Designing a minibinder against a Variovorax lysozyme

The target, a lysozyme from Variovorax: MHLADVIAKILNPGLAMLPMAMDTPRARLMLLTIGRQESKFKDRAQVLTGGGKGPARGFWQFEQGGAVKGVMNHPATCEHARRVCDERGVPWDRAAIWAALEQDDLLACAFARLNLWWAPGALPEIGDSAAAWKLYADVTWRPGKPHPETWQGYYNEARAALGV

The starting binder, a minibinder of 74 residues: METEAEKFLKFVDEAIKVLEKNPSKEQEYKQIFKDELSNVENPKIKELLKKAASENISLETMIEFLKEIKEILK

Co-folded model of the target and the binder:
Amino acid sequence: MHLADVIAKILNPGLAMLPMAMDTPRARLMLLTIGRQESKFKDRAQVLTGGGKGPARGFWQFEQGGAVKGVMNHPATCEHARRVCDERGVPWDRAAIWAALEQDDLLACAFARLNLWWAPGALPEIGDSAAAWKLYADVTWRPGKPHPETWQGYYNEARAALGV
Amino acid sequence: METEAEKFLKFVDEAIKVLEKNPSKEQEYKQIFKDELSNVENPKIKELLKKAASENISLETMIEFLKEIKEILK
Repeated sequence: MHLADVIAKILNPGLAMLPMAMDTPRARLMLLTIGRQESKFKDRAQVLTGGGKGPARGFWQFEQGGAVKGVMNHPATCEHARRVCDERGVPWDRAAIWAALEQDDLLACAFARLNLWWAPGALPEIGDSAAAWKLYADVTWRPGKPHPETWQGYYNEARAALGV
Repeated sequence: METEAEKFLKFVDEAIKVLEKNPSKEQEYKQIFKDELSNVENPKIKELLKKAASENISLETMIEFLKEIKEILK
């Protein structure tokens, strides 16, 4: 999926369900870069070697016992997440939310933004791809098999798509 | 159609509500306000937003500056 389409069809309507302060150029840059890193905005379910389906769901690759649980329970995110689930018609149930993330890109975008929101401090400055990587890899998503070699290219692509 | 003043009023009102419920988000809101300063044309509102983003004030004082902005925009 082209990043221009991700912005228009996913980020714009997805972030509109959250407080306006959560929709910033820094946040959009993180969301586009992480989405490219996690799924390339191609598959909404984790594809295993050999073609099986893994435990991650949505373009930001949420696991039920990981970020789904975390966003639902954290005091800074839980009420926002519940309101988004109500708006999207998804029961306030971890398994139901996890399953819906595969089919609902707006829900997935909102949960990705909230997975950044709970982290302490400001989002990295635009241009600081190393700080952006640390927030993604060490603090929020914490991928088991990180691929830092692809990050800078995706980060640059996301900046170009946002015009920042 | 929502005016820029109406959009900014909604932004400030939401910020007050979030900060009252989640005081731990103070530092993130300060950075958001600093980043927003370049988009604010009204000099009274810009000065108040700059004060709200100041590092040497309490959360309560920050919220009071936001409430002043809200009153100007009403």

The site on the target combines helical residues (Met20, Ala21, Arg26, Glu79, Arg113, Trp117, Trp118) with loop residues (Pro19, Thr24, Pro75, Ala76, Ala119, Gly121, Ala122, Leu123). The binder meets it with its first two helices and the loop between them. Nothing here has been tested in the laboratory: all structures and effects on binding are computed. Each variant carries one substitution in the binder and is compared with the baseline, the best design up to that point.

1. Does Tyr29Met strengthen or weaken the predicted complex? It strengthens it greatly. In the binder's second helix, Tyr29 lies against target Ala21 and Trp117, whereas methionine touches only Ala21. Elsewhere, binder Val18 now reaches target Trp117, binder Asn22 hydrogen-bonds to the backbone of target Pro75, and binder Glu28 meets target Ala122. Replacing a rigid ring with a slimmer, flexible hydrophobic chain may let the surrounding surfaces settle together. This variant becomes the baseline.

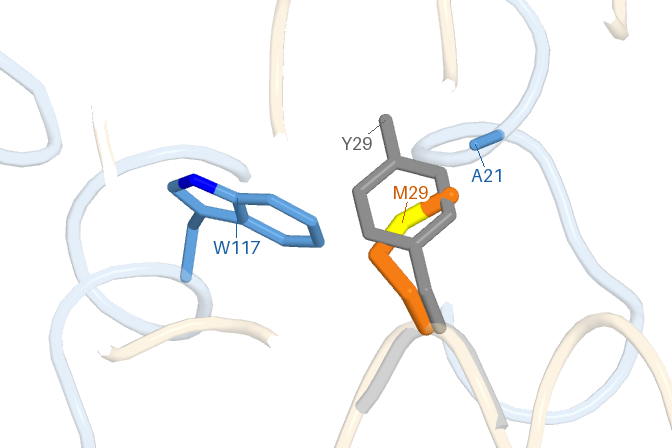
Tyr29Met beside target Ala21 and Trp117, with the old side chain in gray, the new one in orange and target residues in blue. Each close-up shows one of several predicted models, with close polar atoms joined by dashes; the text counts only contacts that most of the models share.

2. Is Glu36Tyr likely to harm binding? Yes, the predicted harm is large. Position 36 is in the second helix, and neither glutamate nor tyrosine keeps up any contact with the target, so the contacts do not explain the loss. The baseline retains Glu36.

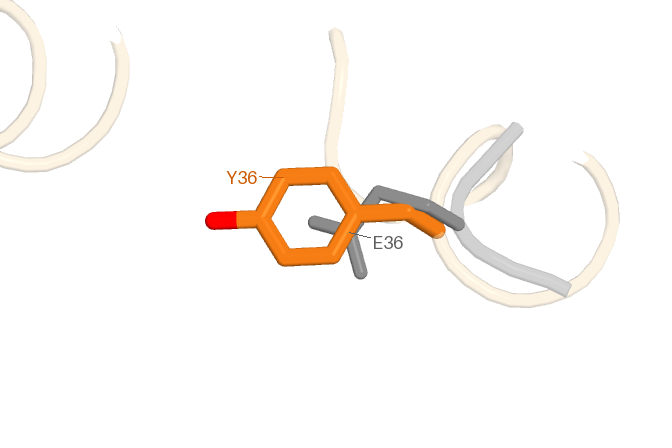
Glu36Tyr, with no target residue near enough to draw.

3. Does Met62Gln make the binder stickier to the target? No, it is predicted to be far less sticky. This fourth-helix position has no lasting contact with the target before or after. A polar amide in place of a hydrophobic side chain might disturb the binder's own packing, though that is conjecture. Met62 stays.

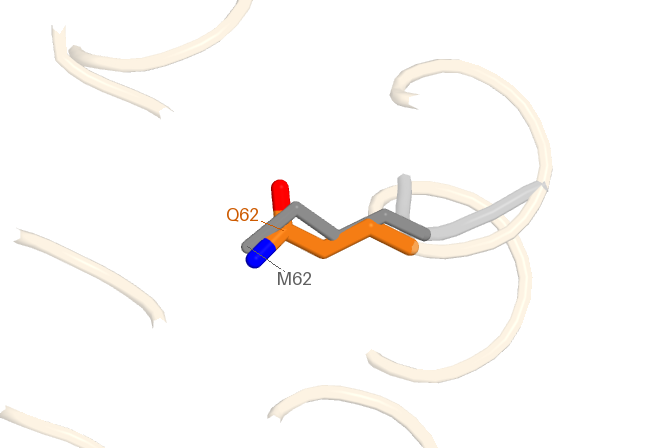
Met62Gln, with no target residue within drawing range.

4. Should we worry that Glu28Gly might wreck binding? Yes, binding is predicted to worsen sharply. From the second helix, Glu28 forms a salt bridge with target Arg113 and rests against target Trp117 and Ala122. The variant cannot be placed reliably on the target. Glycine offers neither charge nor a side chain to pack, and it tends to loosen helices, any of which could contribute. The baseline is unchanged.

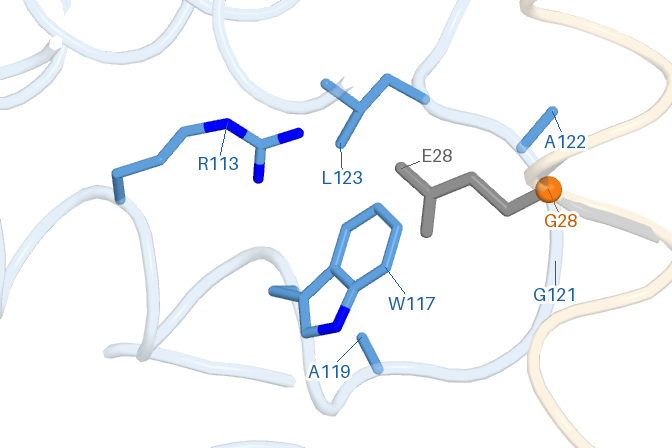
Glu28Gly laid onto the earlier design's pose, near target Arg113, Trp117 and Ala122.

5. What consequence does Glu28Gln have for binding? Predicted binding becomes much weaker, and the binder's position is again uncertain. Glutamine has nearly the size and shape of glutamate and is comfortable in a helix, but it cannot form the salt bridge to target Arg113. This suggests that the negative charge itself matters, so filling the space beside target Trp117 and Ala122 is not enough. Glu28 remains.

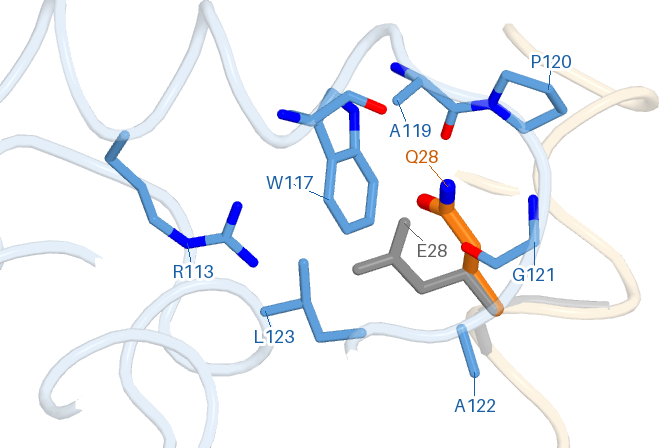
Glu28Gln superposed on the earlier design's pose, among target residues including Arg113, Trp117 and Ala122.

6. Does Glu14Asp strengthen or weaken the modelled complex? It weakens it greatly. Glu14, in the first helix, touches target Pro19 and hydrogen-bonds to the backbone of target Met20. With aspartate, no dependable binding arrangement emerges. The charge is the same, but the chain is one carbon shorter and less favorable in a helix, so it may hold this edge of the interface less comfortably. The substitution is dropped.

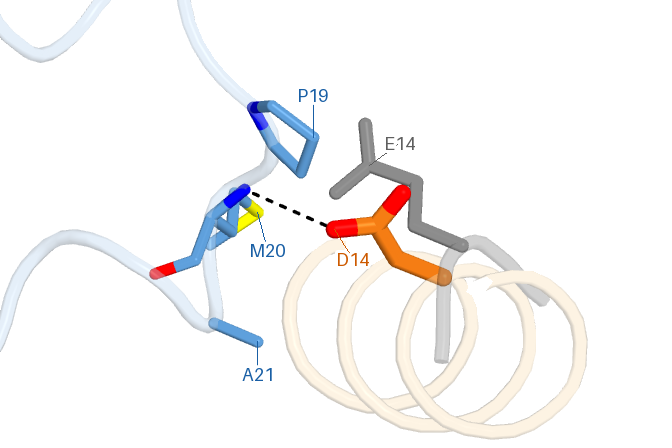
Glu14Asp beside target Pro19, Met20 and Ala21.

7. Is Lys25Arg likely to be harmful to binding? Yes, it is predicted to be very harmful. In the baseline, Lys25 extends from the binder's loop, lies along target Trp117 and hydrogen-bonds to the backbone of target Trp117 and Ala119. The arginine variant has no trustworthy placement. It preserves the positive charge, but its broad, flat end may not fit where lysine's compact amino group meets the backbone oxygens. Lys25 is kept.

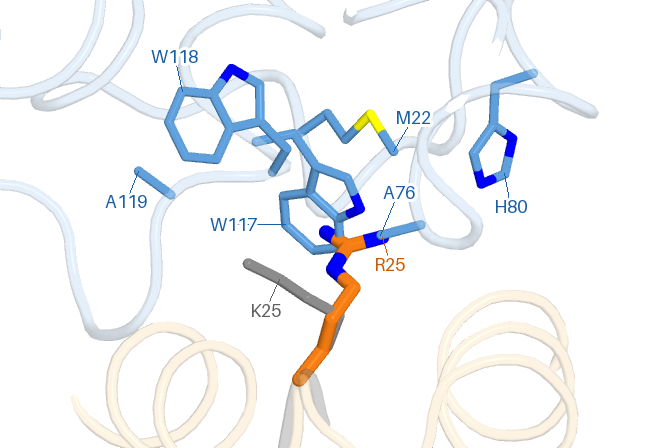
Lys25Arg laid onto the earlier design's pose, with nearby target residues including Trp117, Trp118 and Ala119.

8. Does Glu28Asp make the binder cling more tightly? No, its predicted grip is much looser, and how it sits on the target is left unresolved. Aspartate retains the negative charge but may be too short to reach target Arg113 while also covering target Trp117 and Ala122. Taken with the glycine and glutamine variants, this implies that position 28 needs both charge and length. The baseline keeps its glutamate.

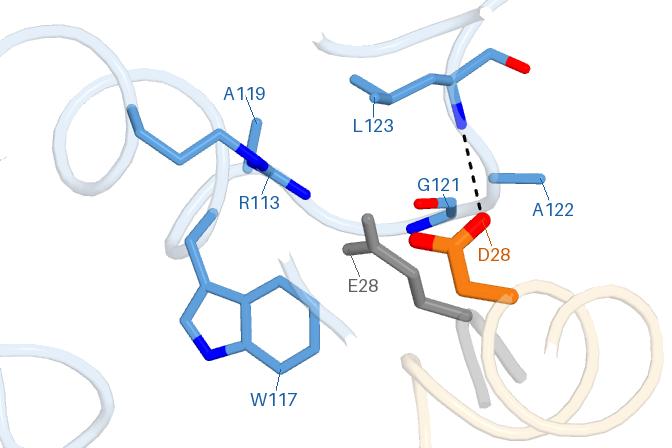
Glu28Asp near target Arg113, Trp117, Ala122 and neighboring loop residues.

9. Is there reason to fear that Gln31Glu will spoil binding? Yes, a large decline is predicted. Gln31, in the second helix, leans on target Arg26 and Ala122. Glutamate keeps the Ala122 contact and forms a salt bridge with Arg26, but the hydrogen bond from binder Asn22 to the target Pro75 backbone disappears. Another acid between binder Glu28 and Asp35 may crowd like charges together or shift the binder. A new salt bridge is no guarantee of improvement, and Gln31 stays.

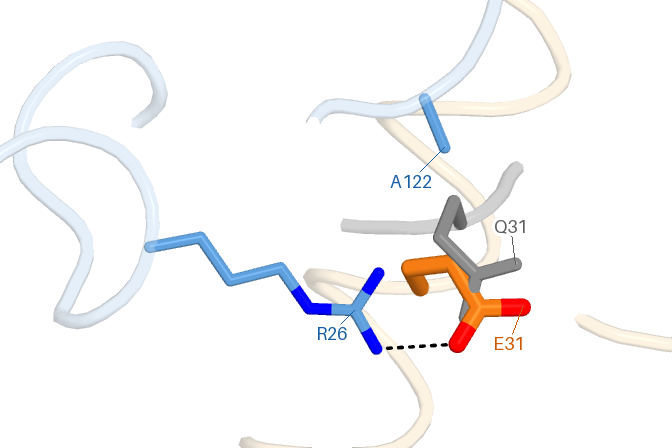
Gln31Glu beside target Arg26 and Ala122.

10. What does Glu14Phe do to binding? Binding is predicted to become weaker. The ring still touches target Pro19 and reaches target Ala21, Met22, His80 and Trp117, while binder Ile32 also meets Trp117. However, the hydrogen bond to the target Met20 backbone is gone. Binder Lys10 also leaves Met20, binder Met29 leaves Ala21, and binder Asn22 loses its bond to Pro75. The bulky ring seems to win its contacts by displacing others, and it is not adopted.

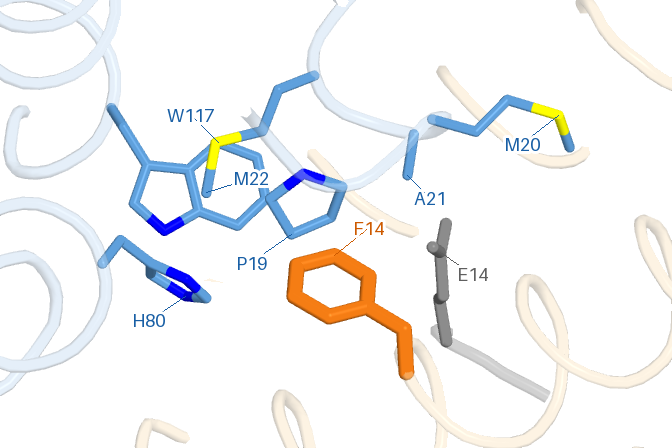
Glu14Phe among target Pro19, Met20, Ala21, Met22, His80 and Trp117.

11. Does Glu14Gln strengthen or weaken the complex? It does neither, as the prediction is about the same. Glutamine gives up the contact with target Pro19 but preserves the hydrogen bond to the target Met20 backbone. Set beside aspartate and phenylalanine, it suggests that position 14 needs a polar group at the right reach, with charge being optional. With no clear gain, the baseline keeps Glu14.

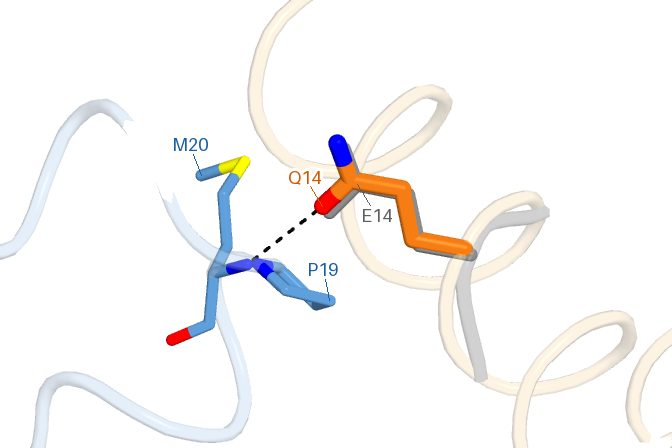
Glu14Gln next to target Pro19 and Met20.

12. Is Gln31Lys likely to hurt binding? Yes, it is expected to hurt badly. Where glutamine sits against target Arg26 and Ala122, lysine would bring a positive charge close to the arginine. Repulsion is plausible, although the variant's placement is too uncertain to show it. Since glutamate also fares poorly, this position appears to prefer a neutral side chain. Gln31 is retained.

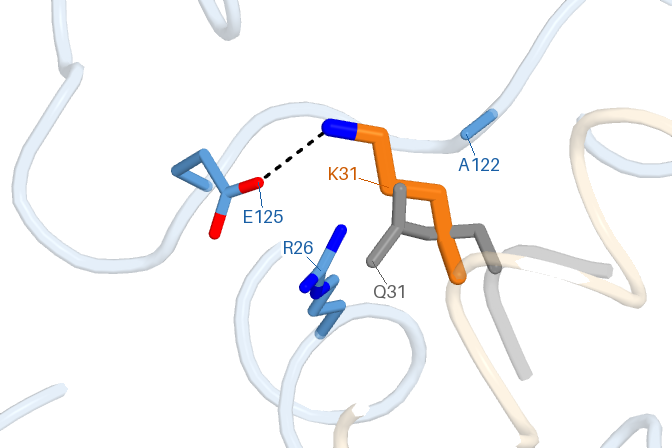
Gln31Lys near target Arg26, Ala122 and Glu125.

13. Does Glu2Leu make the binder stickier? Yes, it is predicted to be stickier. Position 2 lies in the loop at the start of the binder's chain, and neither residue makes a persistent contact with the target. The interface therefore offers no explanation, and an effect of removing a negative charge is only a possibility. Leu2 joins Met29 in the new baseline.

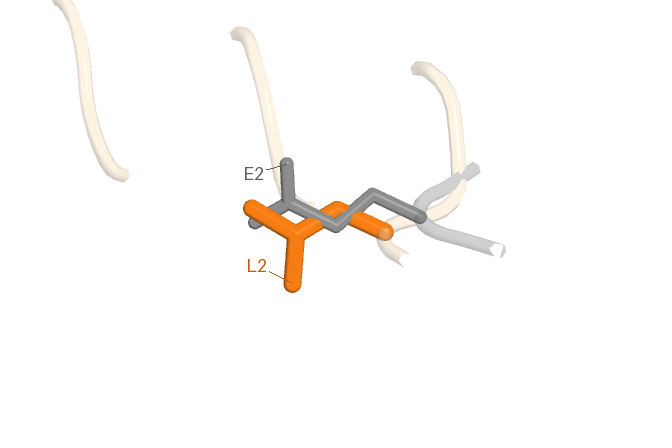
Glu2Leu, with no target residue close enough to show.

14. Should we worry about Gln31Asn? Yes, predicted binding falls steeply, and the binder finds no convincing position. Asparagine has the same neutral amide as glutamine, but its shorter chain may fail to span target Arg26 and Ala122, and it suits a helix less well. Neutrality alone thus seems insufficient at position 31. The baseline stands.

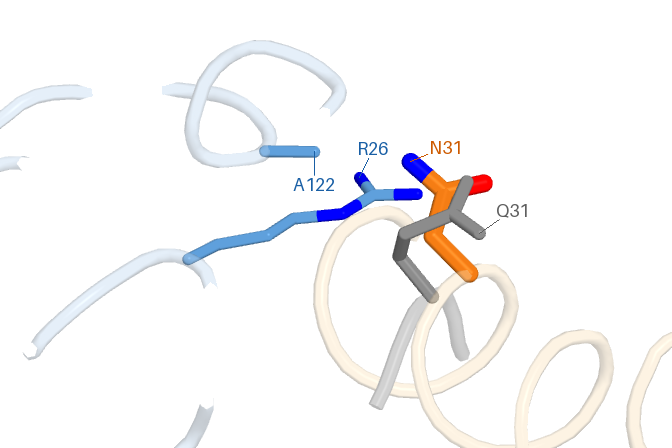
Gln31Asn beside target Arg26 and Ala122.

15. What consequence does Glu36Tyr have now that the baseline carries Leu2? Predicted binding becomes weaker. As before, neither side chain engages the target consistently, and the contacts leave the result unexplained. The drop is less severe than in the earlier comparison, but the direction is the same. Glu36 stays.

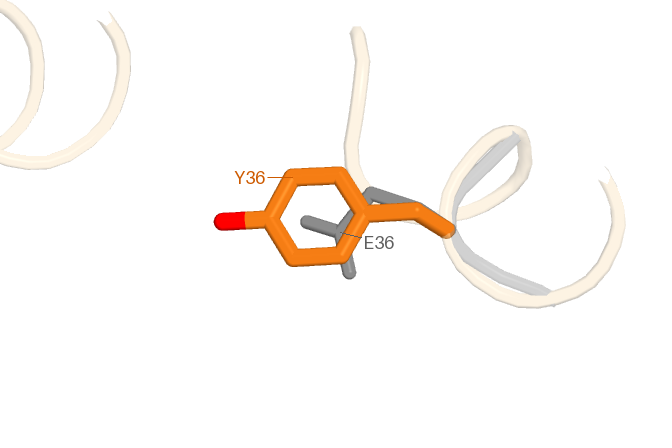
Glu36Tyr in the Leu2 background, with no target residue near enough to draw.

16. Does Asn22Phe strengthen or weaken the predicted complex? It weakens it by a wide margin. From the binder's loop, Asn22 hydrogen-bonds to the backbone of target Pro75 and touches target Ala76. Phenylalanine lies against both residues but cannot supply the hydrogen bond. Hydrophobic contact appears to be a poor exchange here, and the loop may also depend on asparagine for its shape. Asn22 is kept.

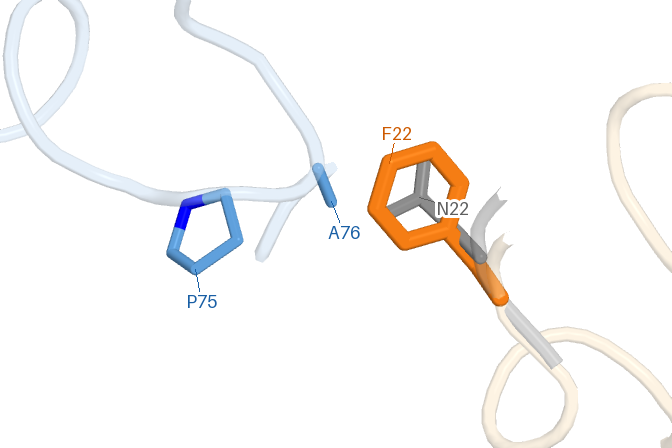
Asn22Phe against target Pro75 and Ala76.

17. Is Glu14Asp likely to harm binding in the Leu2 background? Yes, the predicted loss is again large. This time the variant can be placed: aspartate keeps both the contact with target Pro19 and the hydrogen bond to the target Met20 backbone, and binder Ile32 gains a contact with target Thr24. These contacts do not account for the loss. The shorter chain may make the same bond at some cost in geometry or helix stability. Glu14 remains.

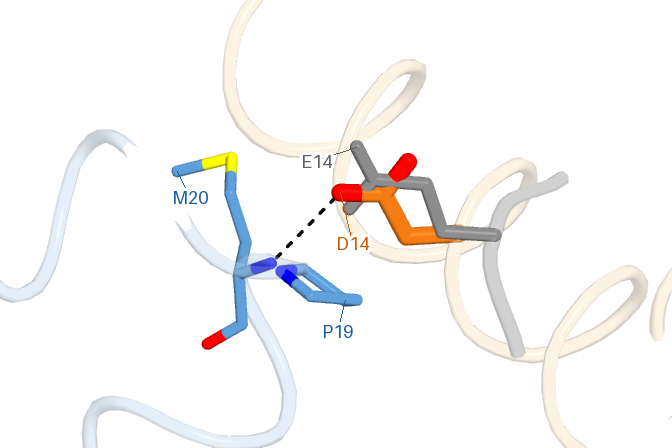
Glu14Asp in the Leu2 background, beside target Pro19 and Met20.

18. Does Asp35Glu make the binder stickier to the target? No, it is predicted to be much less sticky. Asp35, in the second helix, forms a salt bridge with target Arg26, and with glutamate the complex cannot be modelled with assurance. The charge is unchanged, so the extra carbon may carry it past the best position for pairing or add unhelpful flexibility. The baseline keeps Asp35.

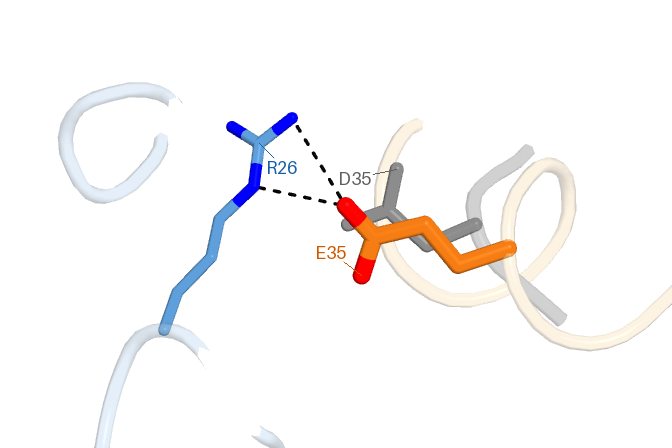
Asp35Glu near target Arg26.

The best design is variant 13, which carries Glu2Leu/Tyr29Met. It is predicted to bind far better than the starting binder, and its interface is modelled with confidence.

Its sequence: MLTEAEKFLKFVDEAIKVLEKNPSKEQEMKQIFKDELSNVENPKIKELLKKAASENISLETMIEFLKEIKEILK

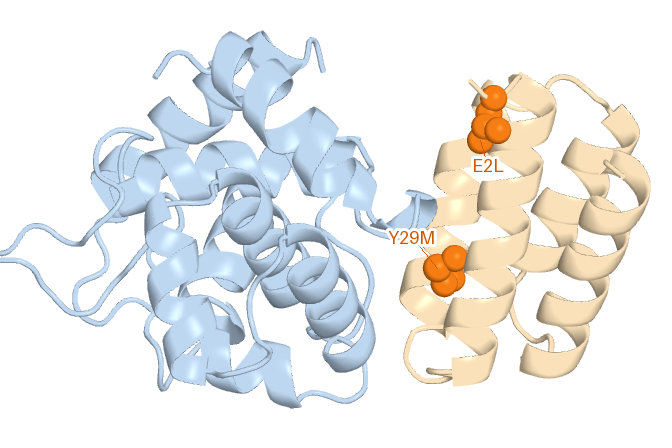
The whole final complex, with the target in pale blue, the binder in pale orange and the side chains that differ from the start as orange spheres.

What does this target want from a binder? The predictions favor hydrophobic cover for target Met20, Ala21 and Trp117, supplied by binder Phe11, Val18, Met29 and Ile32, with flexible methionine preferred to tyrosine at position 29. Binder Lys10 also rests on target Met20, and binder Lys21 pairs with target Glu79. Of these positions only 29 is varied, so the roles of the others are read from the modelled structure alone.

Around that patch, the predictions favor polar side chains of particular lengths. Binder position 28 needs glutamate facing target Arg113, while position 35 needs the shorter aspartate facing target Arg26, with neutral glutamine at 31 between them. The target's backbone is best met by glutamate or glutamine at binder position 14, asparagine at 22 and lysine at 25. Away from the interface, the predictions prefer Leu2, Glu36 and Met62, for reasons the contacts do not reveal.

The changes they disfavor are aromatic rings in place of the hydrogen-bonding residues at 14 and 22, either charge at 31, loss of the charge at 28, and seemingly conservative swaps that alter a side chain's reach at 14, 25, 28, 31 or 35.